The target is the 50S ribosomal protein L17 from Gammaproteobacteria.

Target sequence: MRHRSGKKHYNRTSSHRKAMFMNLSQALIENHTIKTTLTKAKGLRTYVEPLITLCKQDNDARRKLVFSRIRCKKTSKKLFEVVAPALKDRPGGYLRVIKRGFRPGDKAPAAQIEFVKENVSDSEELESLTEETA

Starting minibinder: QDEEEEYYDEIYAQGLVEFMDELEERGYNSKNAEKIFKFMPKFEKFLDDFIEEMEEDPEIDYSNLKEAREEFVDELLQ

Every structure and every effect on binding described here comes from computation, not from an experiment.

Problem: The starting binder is our first reference, the design to beat. Its loop residue Ser30 grazes target Thr53, Pro91 and Gly92, and its Glu52, on helix 2, brushes target Tyr10. What does S30R/E52Q do?

Solution: Predicted binding is about the same, so the reference stays. Arg30 hydrogen bonds to the backbone of target Pro91, and Gln52 has no lasting contact. The cost of ordering a flexible arginine may offset the new bond.

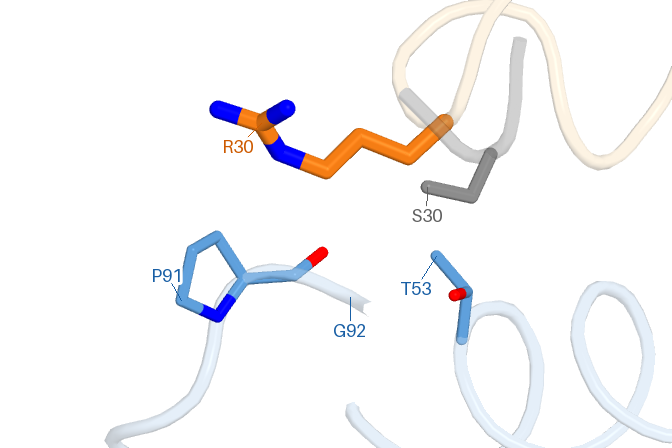
S30R beside target Thr53, Pro91 and Gly92, with the old side chain in gray, the new one in orange and target residues in blue. In every panel, a dashed line is a polar contact in that particular model; only those that persist from model to model count as bonds in the text.

Problem: On binder helix 2, Glu34 forms a salt bridge with target Arg62, and Ile51 rests against target Arg17. How does E34Q/I51D fare?

Solution: It underperforms in silico. The binder shifts, Gln34 touches target Leu54 and Arg62 without the charge pairing, and Asp51 meets target Tyr10. Binder Glu55 also loses its bridge to Arg17, so weaker electrostatic attraction is a plausible cause.

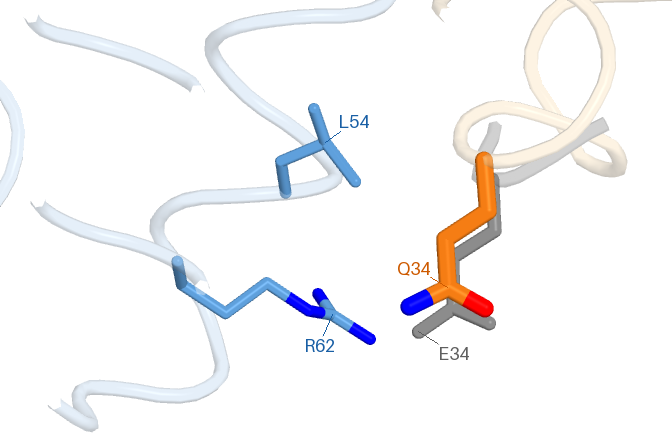
E34Q with target Leu54 and Arg62.

Problem: Binder Glu5, on helix 1, only skims target His16, while Ala33 on helix 2 sits against target Pro50, Thr53 and Leu54. What comes of E5T/A33P?

Solution: Predicted affinity is higher, and this becomes the reference. Pro33 keeps alanine's contacts, Thr5 makes no steady ones, and binder Ser30 gains contact with target Pro50 and a backbone hydrogen bond to Thr53. Proline is often tolerated at the start of a helix and may steady this corner, though neither substitution is tested alone.

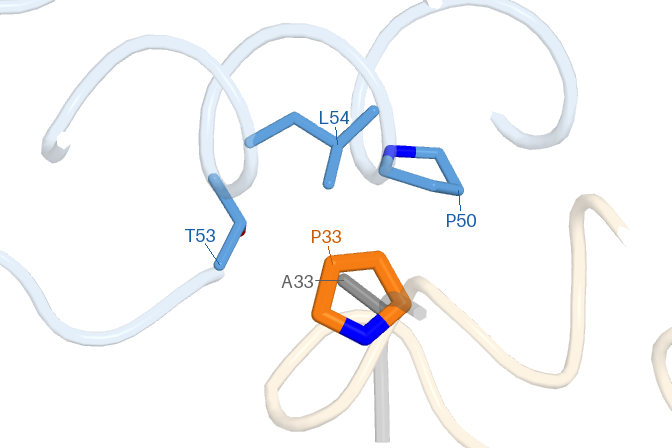
A33P with target Pro50, Thr53 and Leu54.

Problem: Binder Ala13, on helix 1, nestles against target Phe21, Thr39 and Lys40. Binder Ser30 now meets target Glu49, Pro50 and Thr53. What happens with A13K/S30N?

Solution: The pair is computed to be highly unfavorable, and no reliable binding pose emerges. There are no new contacts to interpret, but a long, positive lysine probably fits poorly in alanine's space beside target Lys40.

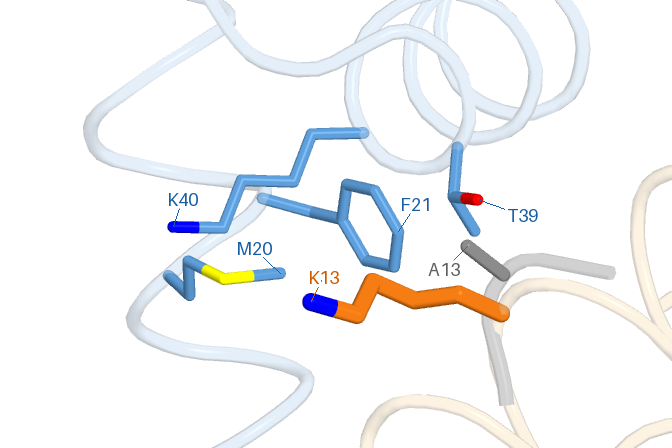
A13K with target Met20, Phe21, Thr39 and Lys40.

Problem: On binder helix 1, Glu6 pairs with target Lys40, and Glu10 hydrogen bonds to target Thr37 and Thr39. What is the effect of E6Y/E10S?

Solution: Predicted binding is much weaker. Tyr6 touches Thr37 and Ser10 touches Thr39, but the salt bridge and hydrogen bonds are gone. Simple packing seems a poor replacement for carboxylates on this polar patch.

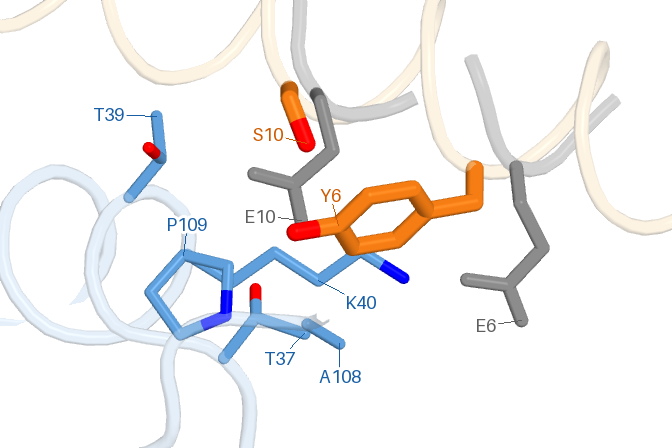
E6Y/E10S with target Thr37, Thr39 and Lys40.

Problem: Binder Leu16, on helix 1, leans on target Phe21, whereas Phe46 on helix 2 has no steady target contact. How does L16W/F46W compare?

Solution: It outperforms the reference in silico and takes its place. Trp16 keeps Phe21, reaches target Gly43 and Tyr47, and hydrogen bonds to target Thr46 and the Gly43 backbone. Binder Tyr12 and Met40 also gain contact with target Met20 and Arg69, respectively. The indole's broad face and NH donor, which leucine lacks, likely suit this site. Trp46 stays off the target, but could contribute through the binder's fold.

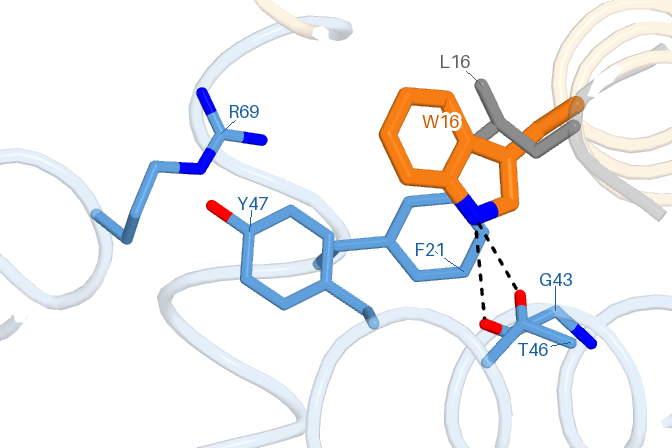
L16W with target Phe21, Gly43, Thr46 and Tyr47.

Problem: Binder Gln14, on helix 1, contacts target Thr39, and Pro41 on helix 2 just reaches target Arg69. Where does Q14N/P41Y lead?

Solution: The variant is inferior by the score. Asn14 still meets Thr39, but Tyr41 finds no steady partner and binder Met40 loses Arg69. Replacing the proline may alter how helix 2 lies against the target.

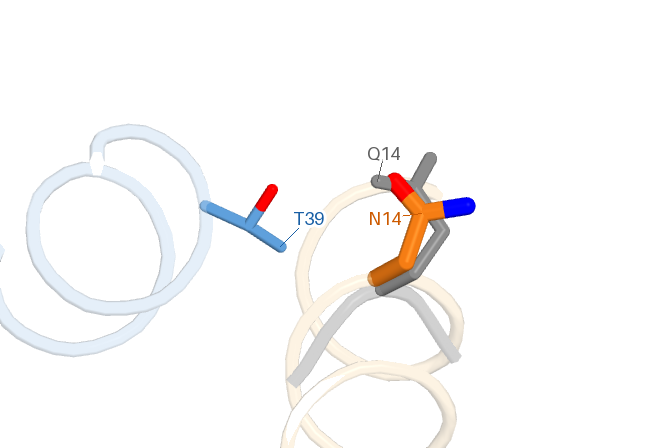
Q14N with target Thr39.

Problem: Binder Tyr12, on helix 1, lies across target Arg17, Met20 and Phe21, and binder Ile51 touches that same arginine. What does the chemically conservative Y12F/I51L do?

Solution: Predicted affinity is far lower. Leu51 retains Arg17, but Phe12 loses Met20, and binder Trp16 loses its hydrogen bond to target Gly43. Either the missing hydroxyl or leucine's different branching could disturb the fit.

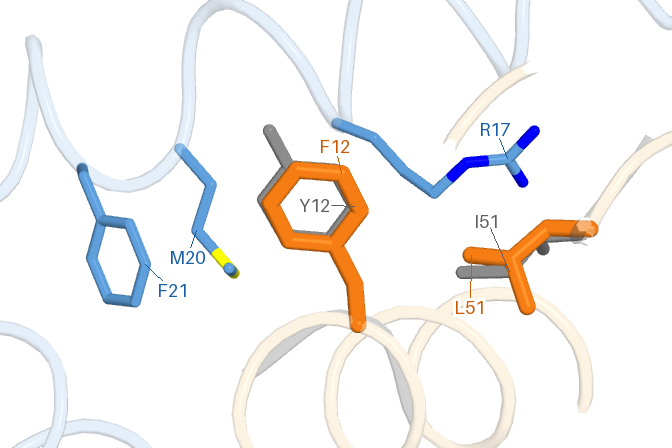
Y12F/I51L with target Arg17, Met20 and Phe21.

Problem: Binder Tyr28 and Glu59 both sit in loops, without lasting target contacts. What follows from Y28F/E59G?

Solution: This round is a tie by the score, and the reference is kept. Neither new residue engages the target, which probably explains the result, although binder Glu10 picks up a salt bridge to target Lys40.

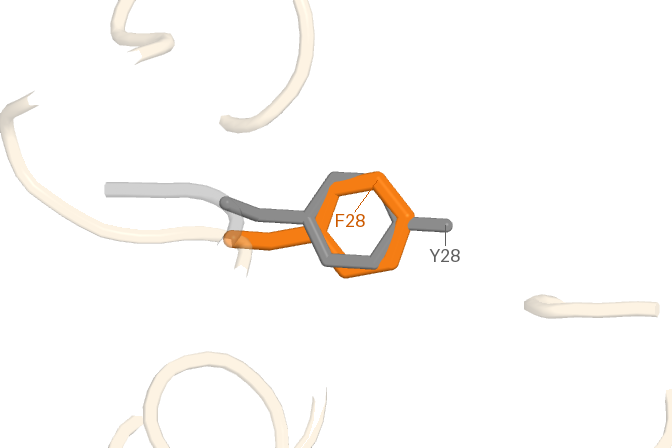
Y28F, with no target residue near enough to be drawn.

Problem: On binder helix 1, Tyr8 grazes target Arg17 and Asp9 rests on target Met20. How does Y8D/D9E turn out?

Solution: It underperforms badly in silico. Asp8 forms a salt bridge with Arg17, and Glu9 bonds to target His16 and Lys40, while binder Glu6 loses its own bridge to Lys40. The acids may compete for that lysine, but the contacts do not explain so large a drop.

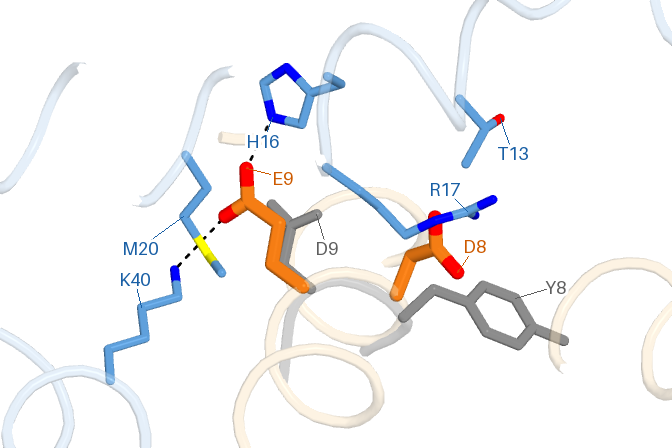
Y8D/D9E with target Thr13, His16, Arg17, Met20 and Lys40.

Problem: Binder Tyr8 skims target Arg17, and binder Glu34 now only brushes target Leu54, Arg62 and Leu65. What about Y8H/E34P?

Solution: Predicted binding weakens. His8 and Pro34 hardly reach the target. Binder Asn32 gains a hydrogen bond to target Arg62, but binder Glu6 loses its bridge to target Lys40. That loss, or strain from consecutive prolines in helix 2, may be responsible.

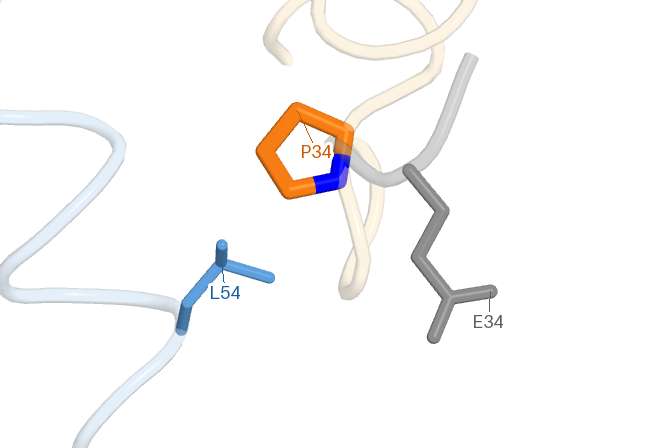
E34P near target Leu54, with the old binder laid onto the new pose.

Problem: The binder's own Met20, on helix 1, touches target Thr46. Its Phe37, on helix 2, sits among target Pro50, Leu51, Leu54, Leu65 and Arg69. What does M20L/F37G bring?

Solution: The result is far inferior by the score, and the binder cannot be placed with confidence. Glycine removes the ring from a largely hydrophobic pocket and tends to loosen helices, making it the likelier culprit, though Leu20 may share the blame.

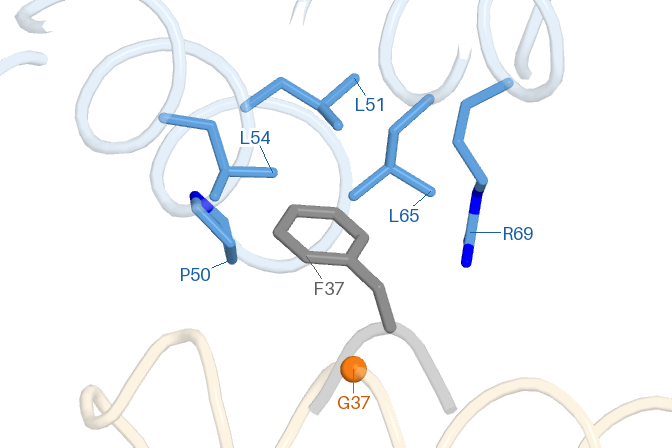
F37G with target Pro50, Leu51, Leu54, Leu65 and Arg69.

Problem: Binder Glu10 hydrogen bonds to target Thr37 and Thr39, and binder Ile51 lies against target Arg17. How does E10K/I51L perform?

Solution: Predicted affinity falls sharply. Lys10 touches Thr39 without those hydrogen bonds, Leu51 keeps Arg17, and binder Trp16 loses its bond to target Gly43. Lysine cannot accept hydrogen bonds as glutamate does, which may matter. However, both rounds containing I51L lose the Gly43 bond, so leucine is also suspect.

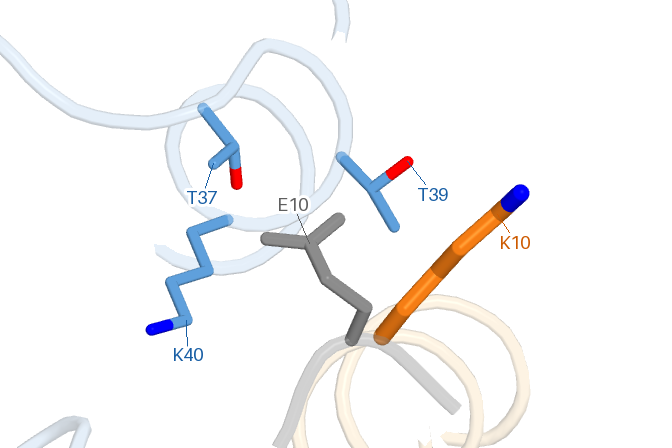
E10K with target Thr37, Thr39 and Lys40.

Problem: Near the end of binder helix 2, Glu55 forms a salt bridge with target Arg17, while Glu56 has no stable partner. What is the verdict on E55D/E56V?

Solution: The substitutions are computed to be unfavorable. Asp55 contacts target His9 instead of Arg17, and Val56 stays off the target. Aspartate keeps the charge but may lack the reach, and both new residues are poorer helix formers.

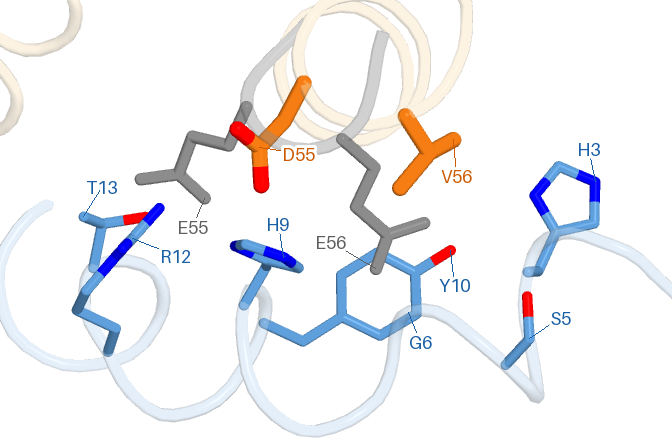
E55D/E56V with target residues including His9, Tyr10, Arg12 and Thr13.

Problem: Binder Glu10 bonds to target Thr37 and Thr39, and binder Glu52 lightly touches target Tyr10, Asn11 and Arg17. What results from E10I/E52Y?

Solution: Predicted binding is weaker. Tyr52 settles against target Tyr10, while Ile10 touches Thr39 but cannot make glutamate's hydrogen bonds. Serine, lysine and isoleucine all lose these bonds, suggesting that Glu10 matters, although each comes with a second substitution.

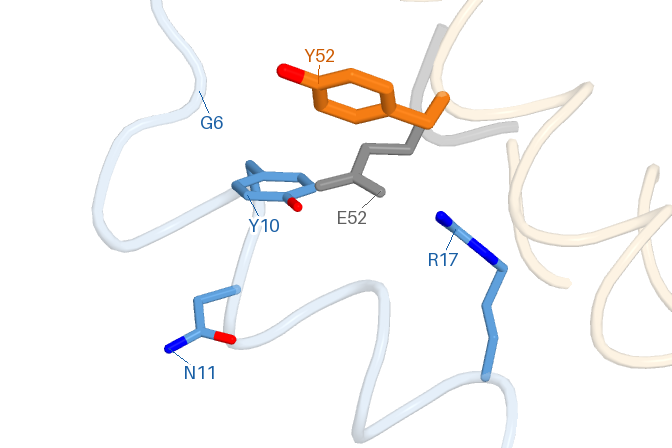
E52Y with target Gly6, Tyr10, Asn11 and Arg17.

Problem: Binder Ala13 sits against target Thr39 and Lys40, and Glu44 on helix 2 pairs with target Arg69. How does A13F/E44D measure up?

Solution: It underperforms in silico by a wide margin. Phe13 adds contacts with target Met20 and Phe21, and Asp44 switches to target Lys18. Meanwhile, binder Trp16 loses target Gly43 and binder Tyr12 loses target Met20. The bulky ring may wedge helix 1 away, or the new salt bridge may pull the binder out of position.

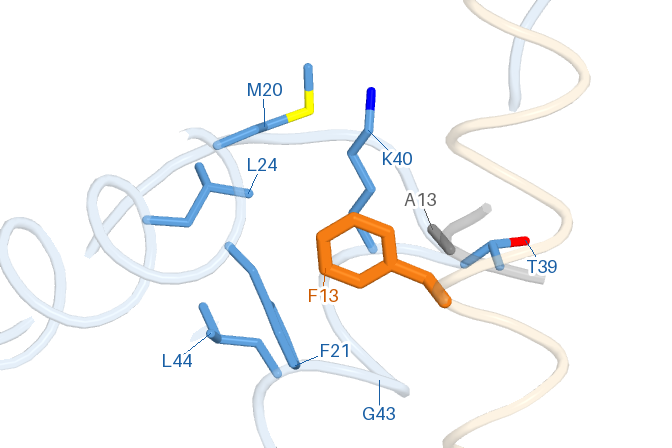
A13F with target Met20, Phe21, Thr39, Lys40 and Gly43.

Problem: Binder Tyr12 covers target Arg17, Met20 and Phe21, and binder Phe37 occupies the leucine-rich pocket beside target Pro50. What happens with the larger rings of Y12W/F37W?

Solution: Predicted affinity is much lower. Trp12 loses Met20, Trp37 loses Pro50, and binder Trp16 no longer hydrogen bonds to target Gly43. At one or both sites, shape seems to count for more than size.

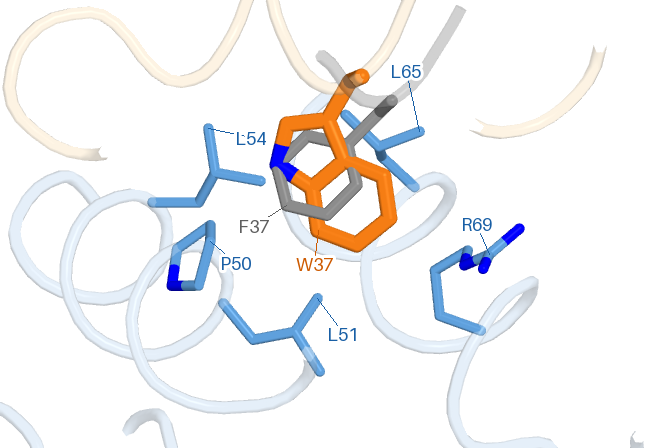
F37W with target Pro50, Leu51, Leu54, Leu65 and Arg69.

Problem: Binder Glu6 and Glu44 form salt bridges with target Lys40 and Arg69, respectively. What does E6L/E44D do?

Solution: The pair is computed to be strongly unfavorable. Both bridges vanish, leaving Leu6 grazing target Lys40 and Asp44 grazing target Lys18. Binder Trp16 also loses its hydrogen bonds to target Gly43 and Thr46. Both rounds containing E44D disturb Trp16, hinting that the longer glutamate helps position the binder.

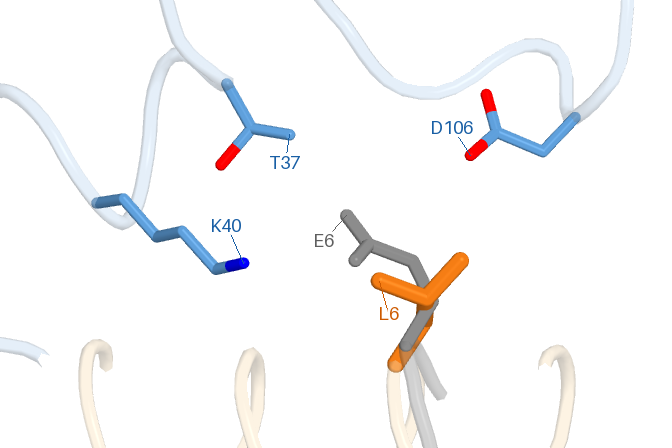
E6L with target Thr37, Lys40 and Asp106.

The best design overall carries E5T/A33P and L16W/F46W. Its predicted binding is far stronger than the starting binder's, and its interface is modelled with confidence.

Final sequence: QDEETEYYDEIYAQGWVEFMDELEERGYNSKNPEKIFKFMPKFEKWLDDFIEEMEEDPEIDYSNLKEAREEFVDELLQ

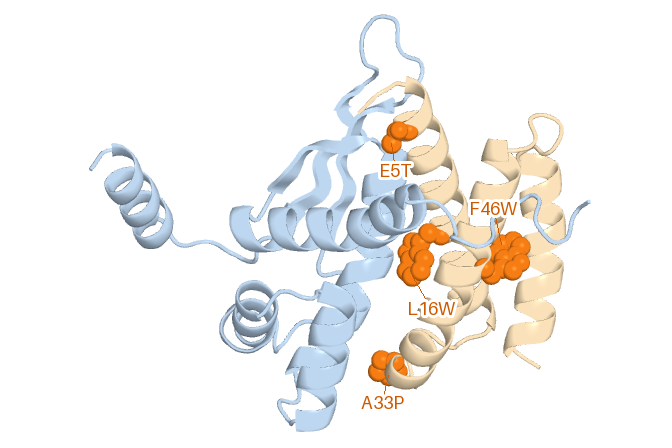
The final complex, with the target in pale blue, the binder in pale orange and the side chains that differ from the start as orange spheres.

For this target, the predictions favor well-fitted aromatic side chains on the binder. Trp16 combines packing on target Phe21 and Tyr47 with hydrogen bonds to Gly43 and Thr46. Phe37 fills the target's hydrophobic pocket around Pro50, Leu51, Leu54 and Leu65, and Tyr12 spans target Arg17, Met20 and Phe21. Alongside them, the favored binder has a small alanine at 13, proline at 33 and isoleucine at 51.

Around this core, the predictions favor acids long enough to reach their partners: binder Glu6 for target Lys40, Glu10 for target Thr37 and Thr39, Glu44 for target Arg69, and Glu55 for target Arg17, which binder Asp48 also engages.

Because the substitutions come in pairs, these individual preferences remain inferences. Taken together, the predictions argue against bulk at binder position 13, resizing the rings at 12 and 37, shortening or neutralizing the bridging glutamates, and adding contacts at the expense of Trp16's hydrogen bonds.